Q: The target is an ABM domain-containing protein from Bacillales.

Target sequence: MMKLQVALFNWLQIHIVSEQRPDDGAAKETVQFFETILKEDHQLTSFEACLDGSDERYVITYWRDEEMSTEVFDREDAERLWQDIEANPKYNE

Starting nanobody: EVQLLESGGGLVQAGDSLRLSCAASGRTSSIGTMGWFRQAPGKEREFVAAINLSDDSTYYADSVKGRFTISRDNAKNTVYLQMNSLKPEDTAIYYCAAKLPYVPPDPEDDPLYLYWGQGTQVTVSS

A model of the two together, with the target as the first chain:
Amino acid sequence: MMKLQVALFNWLQIHIVSEQRPDDGAAKETVQFFETILKEDHQLTSFEACLDGSDERYVITYWRDEEMSTEVFDREDAERLWQDIEANPKYNE
Amino acid sequence: EVQLLESGGGLVQAGDSLRLSCAASGRTSSIGTMGWFRQAPGKEREFVAAINLSDDSTYYADSVKGRFTISRDNAKNTVYLQMNSLKPEDTAIYYCAAKLPYVPPDPEDDPLYLYWGQGTQVTVSS
């Protein structure tokens, strides 16, 4: 079973990619894969991500029913997957 | 939806070679990494080998390193597992599995593989 922090980080990375590539069906499918892990394995009812006030970190706010929690990741780490995709023309075929 | 179909299993003697194939069909653009797992009777399923389809990086379990080679067909979403110097301990059902694109690395992590084949039996007699 994937640990929650790992699942949130993986979800965040692909969420950023899917937001930047709205027509990429493979990215959407990968988002759904990690969302299923978050919902089914970790019983999360909702989750969202935004940059913090410094624009240097992503804050994930997530809920297990009415219980709210947060997790924070460095922006550079969270955006690495998207940056790798932008640098590789194979993903634009 | 992706479908994986293994072939090439069978009965061989220790020291023999065998080549497994795994053909992917359906939405094959939804495949980033393909790999092989195996399960012997009474044991948990274990990682054997994987190949990342974007850069052809390969990964092997220590127990097969040097004897097994994973490769792919350039024109198709087909991967091969060349198994040399087979031992009775290699007897198992071999499963082809695939990860979605953009799934971060850990080729051994079973829960990251979304698509699974039905398996093909490999039996190595002494």
């Amino acid at each position: 079973m994937m640990k929650l922090q790992v699942a949130l980080f993986n979800w965040l990375q692909i969420h950023i990619v899917s937001e930047q590539r709205p027509d990429d069906g493979a990215a959407k499918e990968t988002v759904q894969f990690f969302e299923t892990i978050l919902k089914e394995d970790h019983q999360l009812t909702s989750f969202e991500a935004c940059l913090d006030g410094s624009d240097e970190r992503y804050v994930i706010t997530y809920w297990r029913d009415e219980e709210m929690s947060t997790e924070v990741f460095d922006r550079e780490d969270a955006e690495r997957l998207w940056q790798d995709i932008e640098a590789n023309p194979k993903y634009n075929e | 939806e992706v479908q994986l179909l293994e072939s090439g299993g069978g009965l061989v003697q220790a020291g023999d070679s065998l080549r497994l194939s795994c053909a992917a069909s359906g939405r094959t653009s939804s495949i980033g990494t393909m790999g092989w797992f195996r399960q012997a009777p009474g044991k948990e399923r274990e990682f054997v080998a994987a190949i990342n389809l974007s850069d052809d990086s390969t990964y092997y379990a220590d127990s097969v390193k040097g004897r097994f080679t994973i490769s792919r067909d350039n024109a198709k979403n087909t991967v091969y597992l060349q198994m040399n110097s087979l031992k009775p301990e290699d007897t198992a059902i071999y499963y082809c599995a695939a990860k979605l694109p953009y799934v971060p690395p850990d080729p051994e992590d079973d829960p990251l593989y979304l698509y699974w084949g039905q398996g093909t039996q490999v039996t190595v007699s002494s």

A: Every structure and binding effect discussed here is computed rather than measured.

Q: Is L53N/L100M/Y102I, in the binder's CDR2 and CDR3, likely to hurt the interaction? The starting design has no reliable placement on the target, so its contacts are unknown.

A: Yes, predicted binding falls. The mutant has no reliable placement either, so contacts cannot say why.

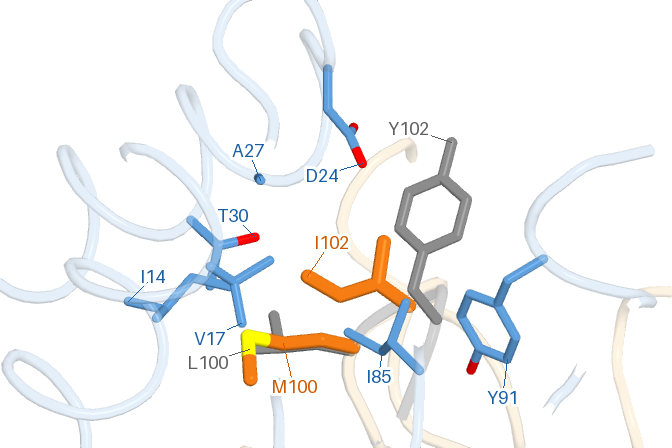
Y102I and L100M near target I14, T30 and Y91, with the old binder laid onto the new pose, old side chains gray, new ones orange and target residues blue. Throughout, dashed lines are the polar contacts of just the one model drawn; some don't hold up in repeat predictions, and the text doesn't count them.

Q: Could S30T, in CDR1, boost binding?

A: No, it is predicted to reduce binding. The pose stays uncertain, as does the added methyl group's role.

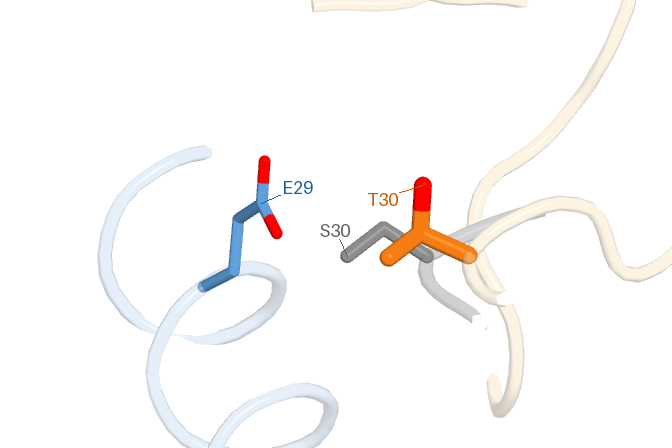
S30T beside target E29.

Q: If L100H were the only difference from the parent sequence, would binding remain the same?

A: No, it is expected to decrease, again without a trustworthy pose to explain it.

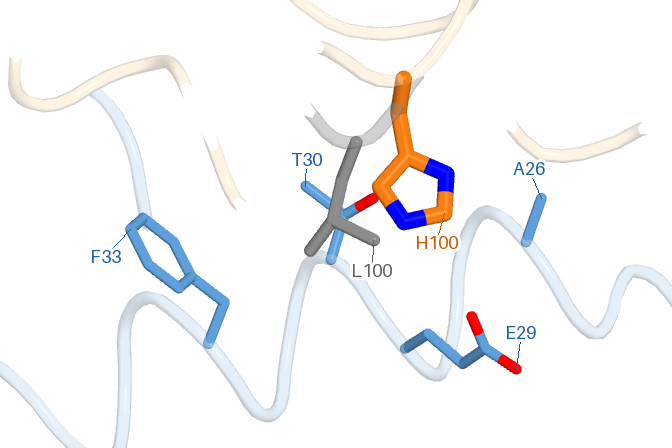
L100H with target A26, E29, T30 and F33.

Q: Is Y102R, trading an aromatic ring for a positive charge, likely to hurt?

A: Yes, modelled binding weakens. The contacts remain unresolved, and the starting design is still the parent sequence.

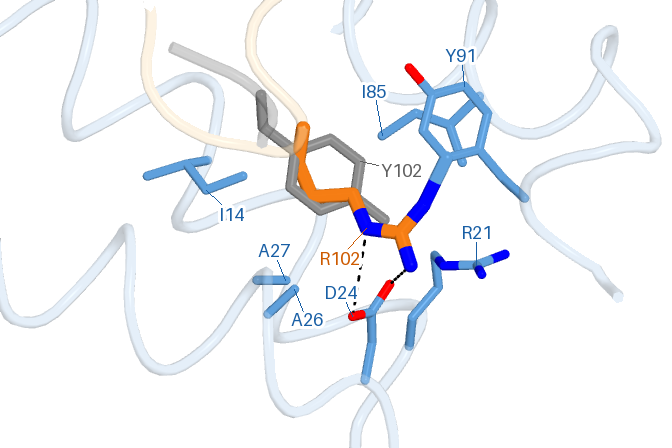
Y102R with target I14, R21, D24 and Y91.

Q: Could S54Y/P111N/L114R, spanning CDR2 and CDR3, boost binding?

A: Yes, predicted binding improves, and this becomes the parent sequence. A defined pose appears, with binder Y54 against target Y91, N111 against target M2 and R114 against target F33. The tyrosine may add useful packing surface, but no single mutation can take the credit.

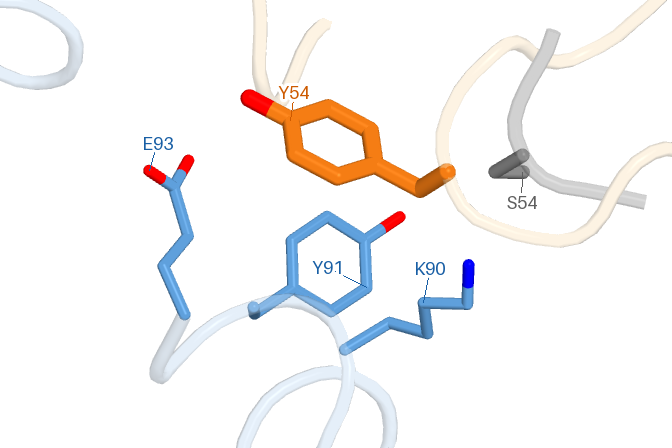
S54Y with target K90, Y91 and E93.

Q: Binder L100 now rests on the target helix at E29, T30 and F33. Would binding stay the same with L100Y?

A: No, it is predicted to drop. The pose becomes uncertain, perhaps because tyrosine is too bulky there.

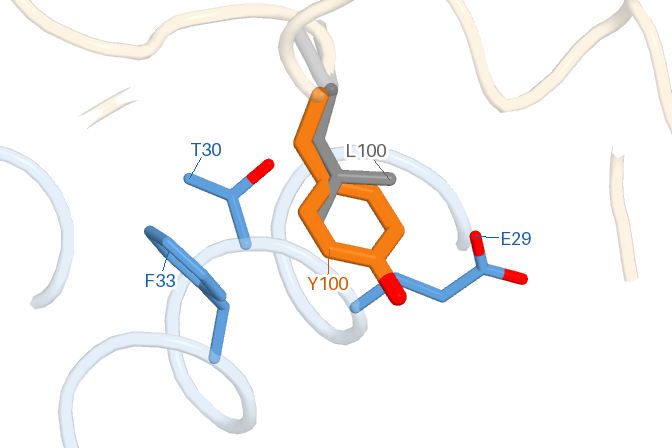
L100Y with target E29, T30 and F33.

Q: Binder T33, in CDR1, makes no consistent target contact. Is T33A likely to hurt?

A: No, it is predicted to help, and it joins the parent sequence. Alanine makes no consistent contact either, so any benefit is presumably indirect, perhaps through loop shape.

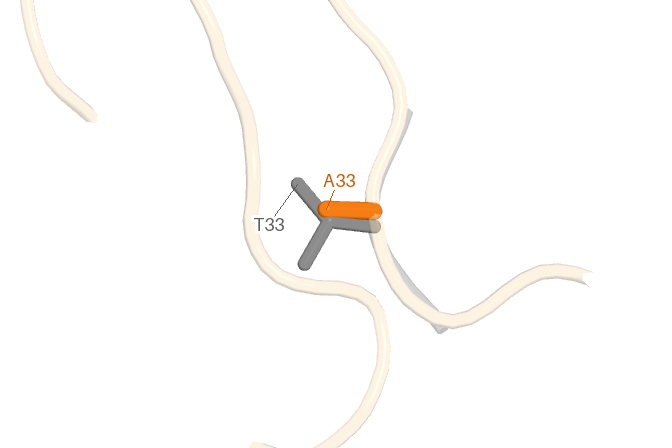
T33A, with no target residue close enough to draw.

Q: Binder R27, in CDR1, forms a salt bridge with target E29. Could R27K strengthen binding?

A: No, computed binding stays about level, so R27 is kept. Lysine preserves the bridge, suggesting that either positive side chain serves.

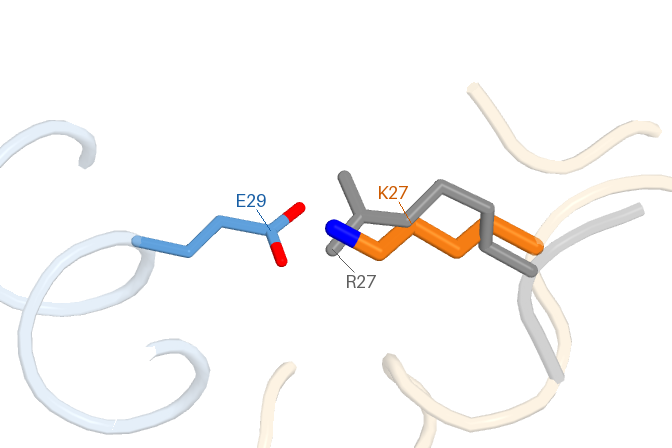
R27K beside target E29.

Q: Binder S30 hydrogen-bonds to target E29. Would binding remain the same with S30G?

A: Yes, roughly, in the prediction. Glycine loses the contact, which suggests this bond contributes little. The parent sequence keeps serine.

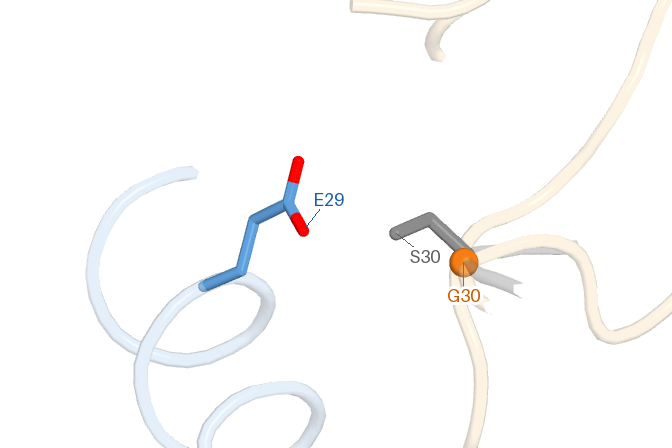
S30G beside target E29.

Q: Binder Y54 touches target Y91 and has a backbone hydrogen bond with target K90, while N111 meets target M1 and M2, and R114 meets target F33. Is Y54E/N111D/R114V likely to hurt?

A: Yes, predicted binding declines. Binder E54 and V114 keep the same partners, and D111 touches target M1 and hydrogen-bonds to the M1 and M2 backbone. Elsewhere, binder Y102 loses a hydrogen bond to target R21. Smaller packing surfaces or a more negative binder facing an acidic site may be responsible, though the mutations cannot be separated.

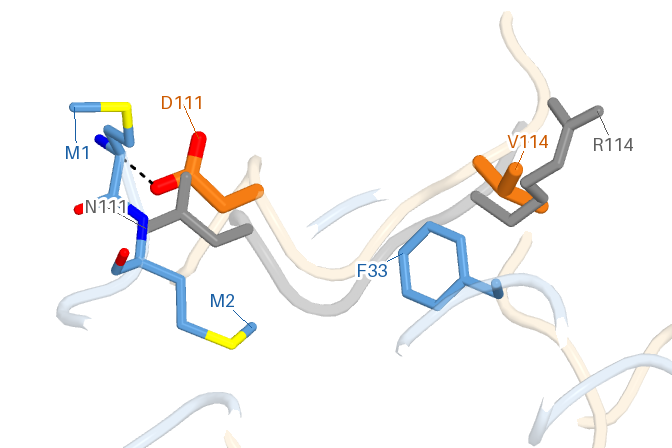
N111D and R114V with target M1, M2 and F33.

Q: Binder Y102 nestles among target I14, D24, A26, A27, I85 and Y91, hydrogen-bonding to R21 and D24. Binder N111 touches target M1 and M2, and Y115 hydrogen-bonds to target E29. Could Y102P/N111E/Y115L, all in CDR3, boost binding?

A: No, predicted binding falls sharply, and no dependable pose remains. Losing the well-surrounded Y102 ring is a plausible cause, although the other mutations may contribute.

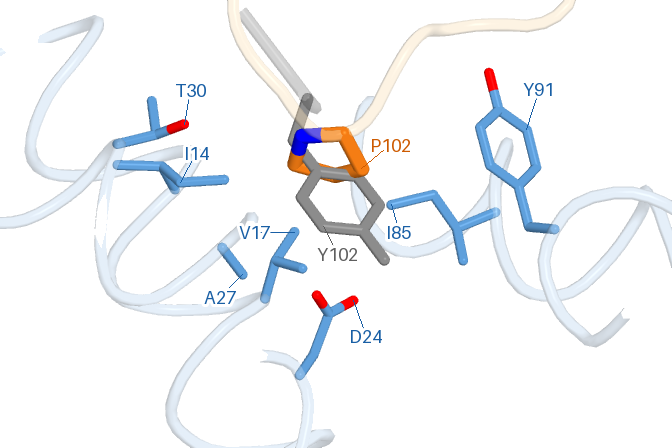
Y102P with target I14, D24, I85 and Y91.

Q: Binder P101, in CDR3, lies against target A26 and makes a backbone hydrogen bond to target T30. With P101K alone, would binding be unchanged?

A: No, it is predicted to rise greatly, making this the parent sequence. Lysine keeps both contacts, and binder Y102 loses its bond to target R21, so the contacts do not explain the gain. Release from proline's backbone constraint, or positive charge near acidic target residues, might help.

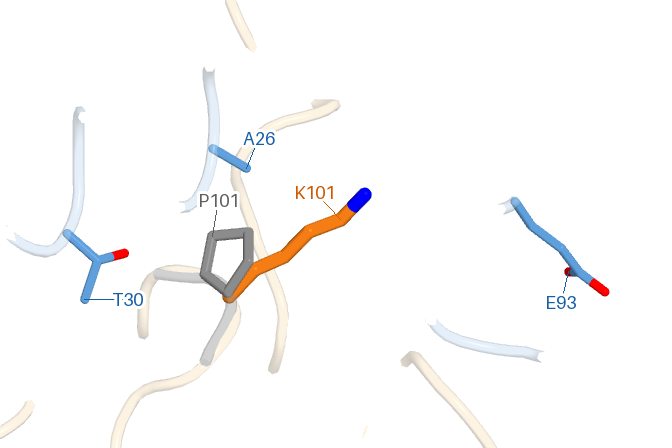
P101K with target A26, T30 and E93.

Q: Binder L100 sits on target E29, T30 and F33, Y102 fills its pocket and bonds to target D24, and Y115 bonds to target E29. Is L100I/Y102S/Y115F likely to hurt?

A: Yes, severely in the prediction, and the placement becomes unreliable. Serine probably leaves the pocket unfilled, phenylalanine lacks the bonding hydroxyl, and isoleucine branches differently. Their individual costs are unknown.

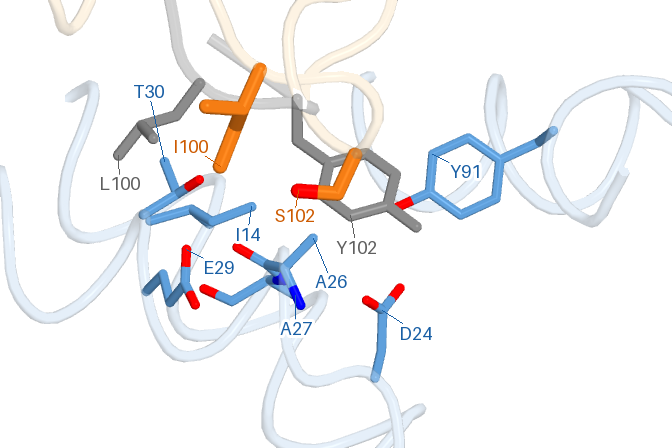
Y102S and L100I with target I14, D24, E29, T30 and Y91.

Q: In this parent sequence, binder S30 still hydrogen-bonds to target E29. Could S30T boost binding here?

A: No, modelled binding is about level, and serine stays. Threonine trades the bond for packing against target A26 and E29, possibly an even exchange. The same mutation is unfavorable in the starting design, so its effect seems to depend on background.

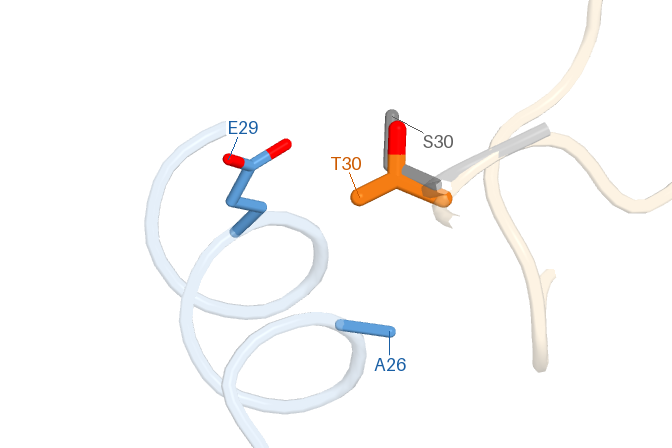
S30T with target A26 and E29.

Q: Binder L100 and R114 both touch target F33, and Y102 occupies the pocket by target I14 and Y91. Would binding hold steady with L100T/Y102A/R114L?

A: No, a large decrease is predicted, with no credible pose. Shrinking binder residues 100 and 102 probably removes important packing, but R114L could also matter.

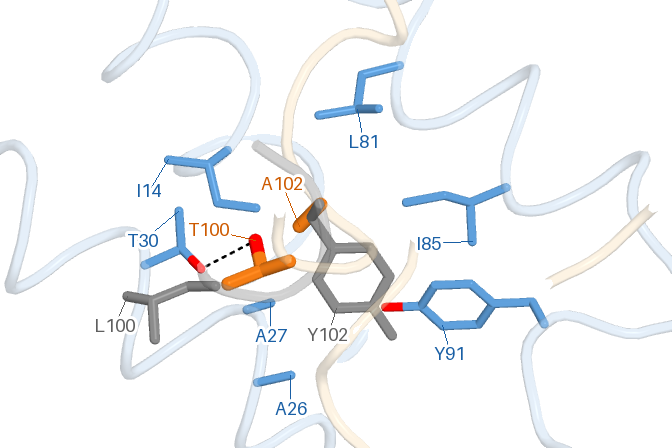
Y102A and L100T with target I14, T30, I85 and Y91.

Q: With K101 beside it, binder L100 still contacts target E29, T30 and F33. Is L100Y likely to hurt in this setting?

A: Yes, predicted binding is far weaker, although tyrosine touches the same residues. Binder K101 loses its backbone bond to target T30, and Y115 loses its bond to target E29. K101 instead touches target Y91 and bonds to its backbone, while binder S30 gains contact with target A26. The larger ring seems to shift the loop, and the new contacts apparently do not compensate.

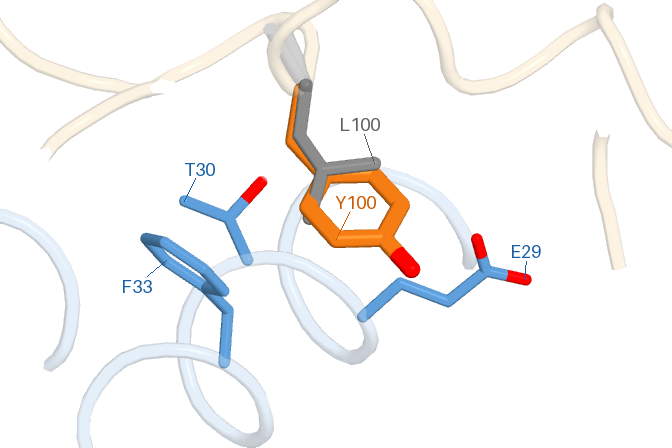
L100Y beside target E29, T30 and F33.

Q: Binder K101 touches target A26 and bonds through its backbone to target T30. Could K101G improve binding?

A: No, computed binding drops steeply, and the pose is no longer dependable. Glycine may loosen the loop too much or give up useful packing and charge, suggesting that simply lacking proline is not enough.

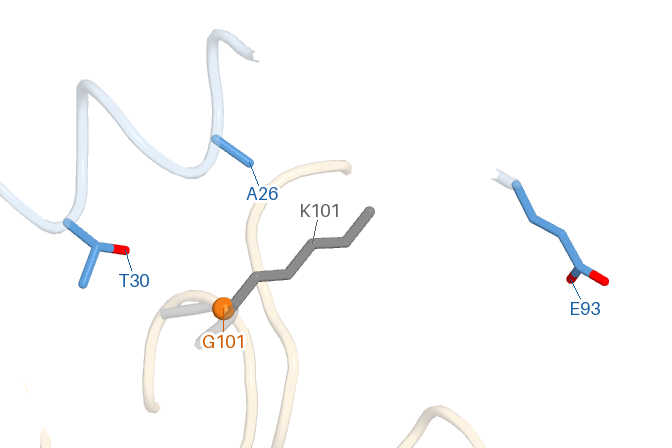
K101G laid onto the earlier design's pose, with target A26, T30 and E93.

Q: Binder L112, in CDR3, packs against target F34. If L112V were the only change, would binding remain the same?

A: No, it is expected to fall greatly. Valine only grazes target M2 and F33, probably because it is too short to reach F34.

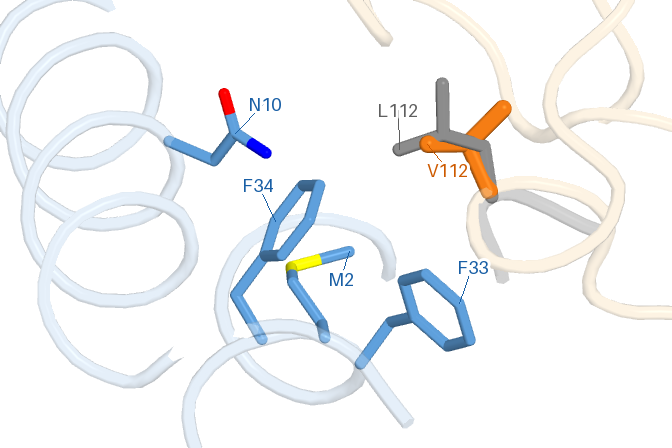
L112V with target M2, N10, F33 and F34.

Q: Which design comes out best overall?

A: The one carrying T33A/S54Y/P101K/P111N/L114R. Its predicted binding is far better than the starting design's, with moderate confidence in the modelled interface.

Its sequence: EVQLLESGGGLVQAGDSLRLSCAASGRTSSIGAMGWFRQAPGKEREFVAAINLYDDSTYYADSVKGRFTISRDNAKNTVYLQMNSLKPEDTAIYYCAAKLKYVPPDPEDDNLYRYWGQGTQVTVSS

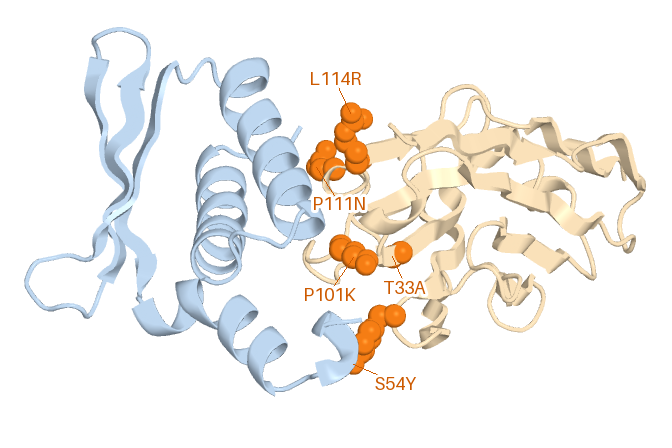
The whole final complex, with the target pale blue, the binder pale orange and side chains that differ from the start as orange spheres.

Q: What does this target want from a binder?

A: The predictions favor an interface carried by CDR3. They favor leucine at binder position 100 against target E29, T30 and F33, and lysine over proline or glycine at 101. Tyrosine suits 102, filling the pocket lined by target I14, A26, A27, I85 and Y91 and bonding to D24, though its support comes mostly from combined mutations. Binder V103 and L112 cover target F34, with leucine's reach apparently needed at 112, and binder Y115 offers a hydrogen bond to target E29.

Around that core, the predictions favor alanine at binder position 33, and Y54, N111 and R114 as a set. In the best design, those three meet target N88 and K90, M1 and M2, and F33, respectively. Once the pose is established, binder position 27 tolerates lysine, and 30 tolerates glycine or threonine. The predictions argue against rings at 100, shorter side chains at 102 or 112, and the more acidic combination Y54E/N111D/R114V.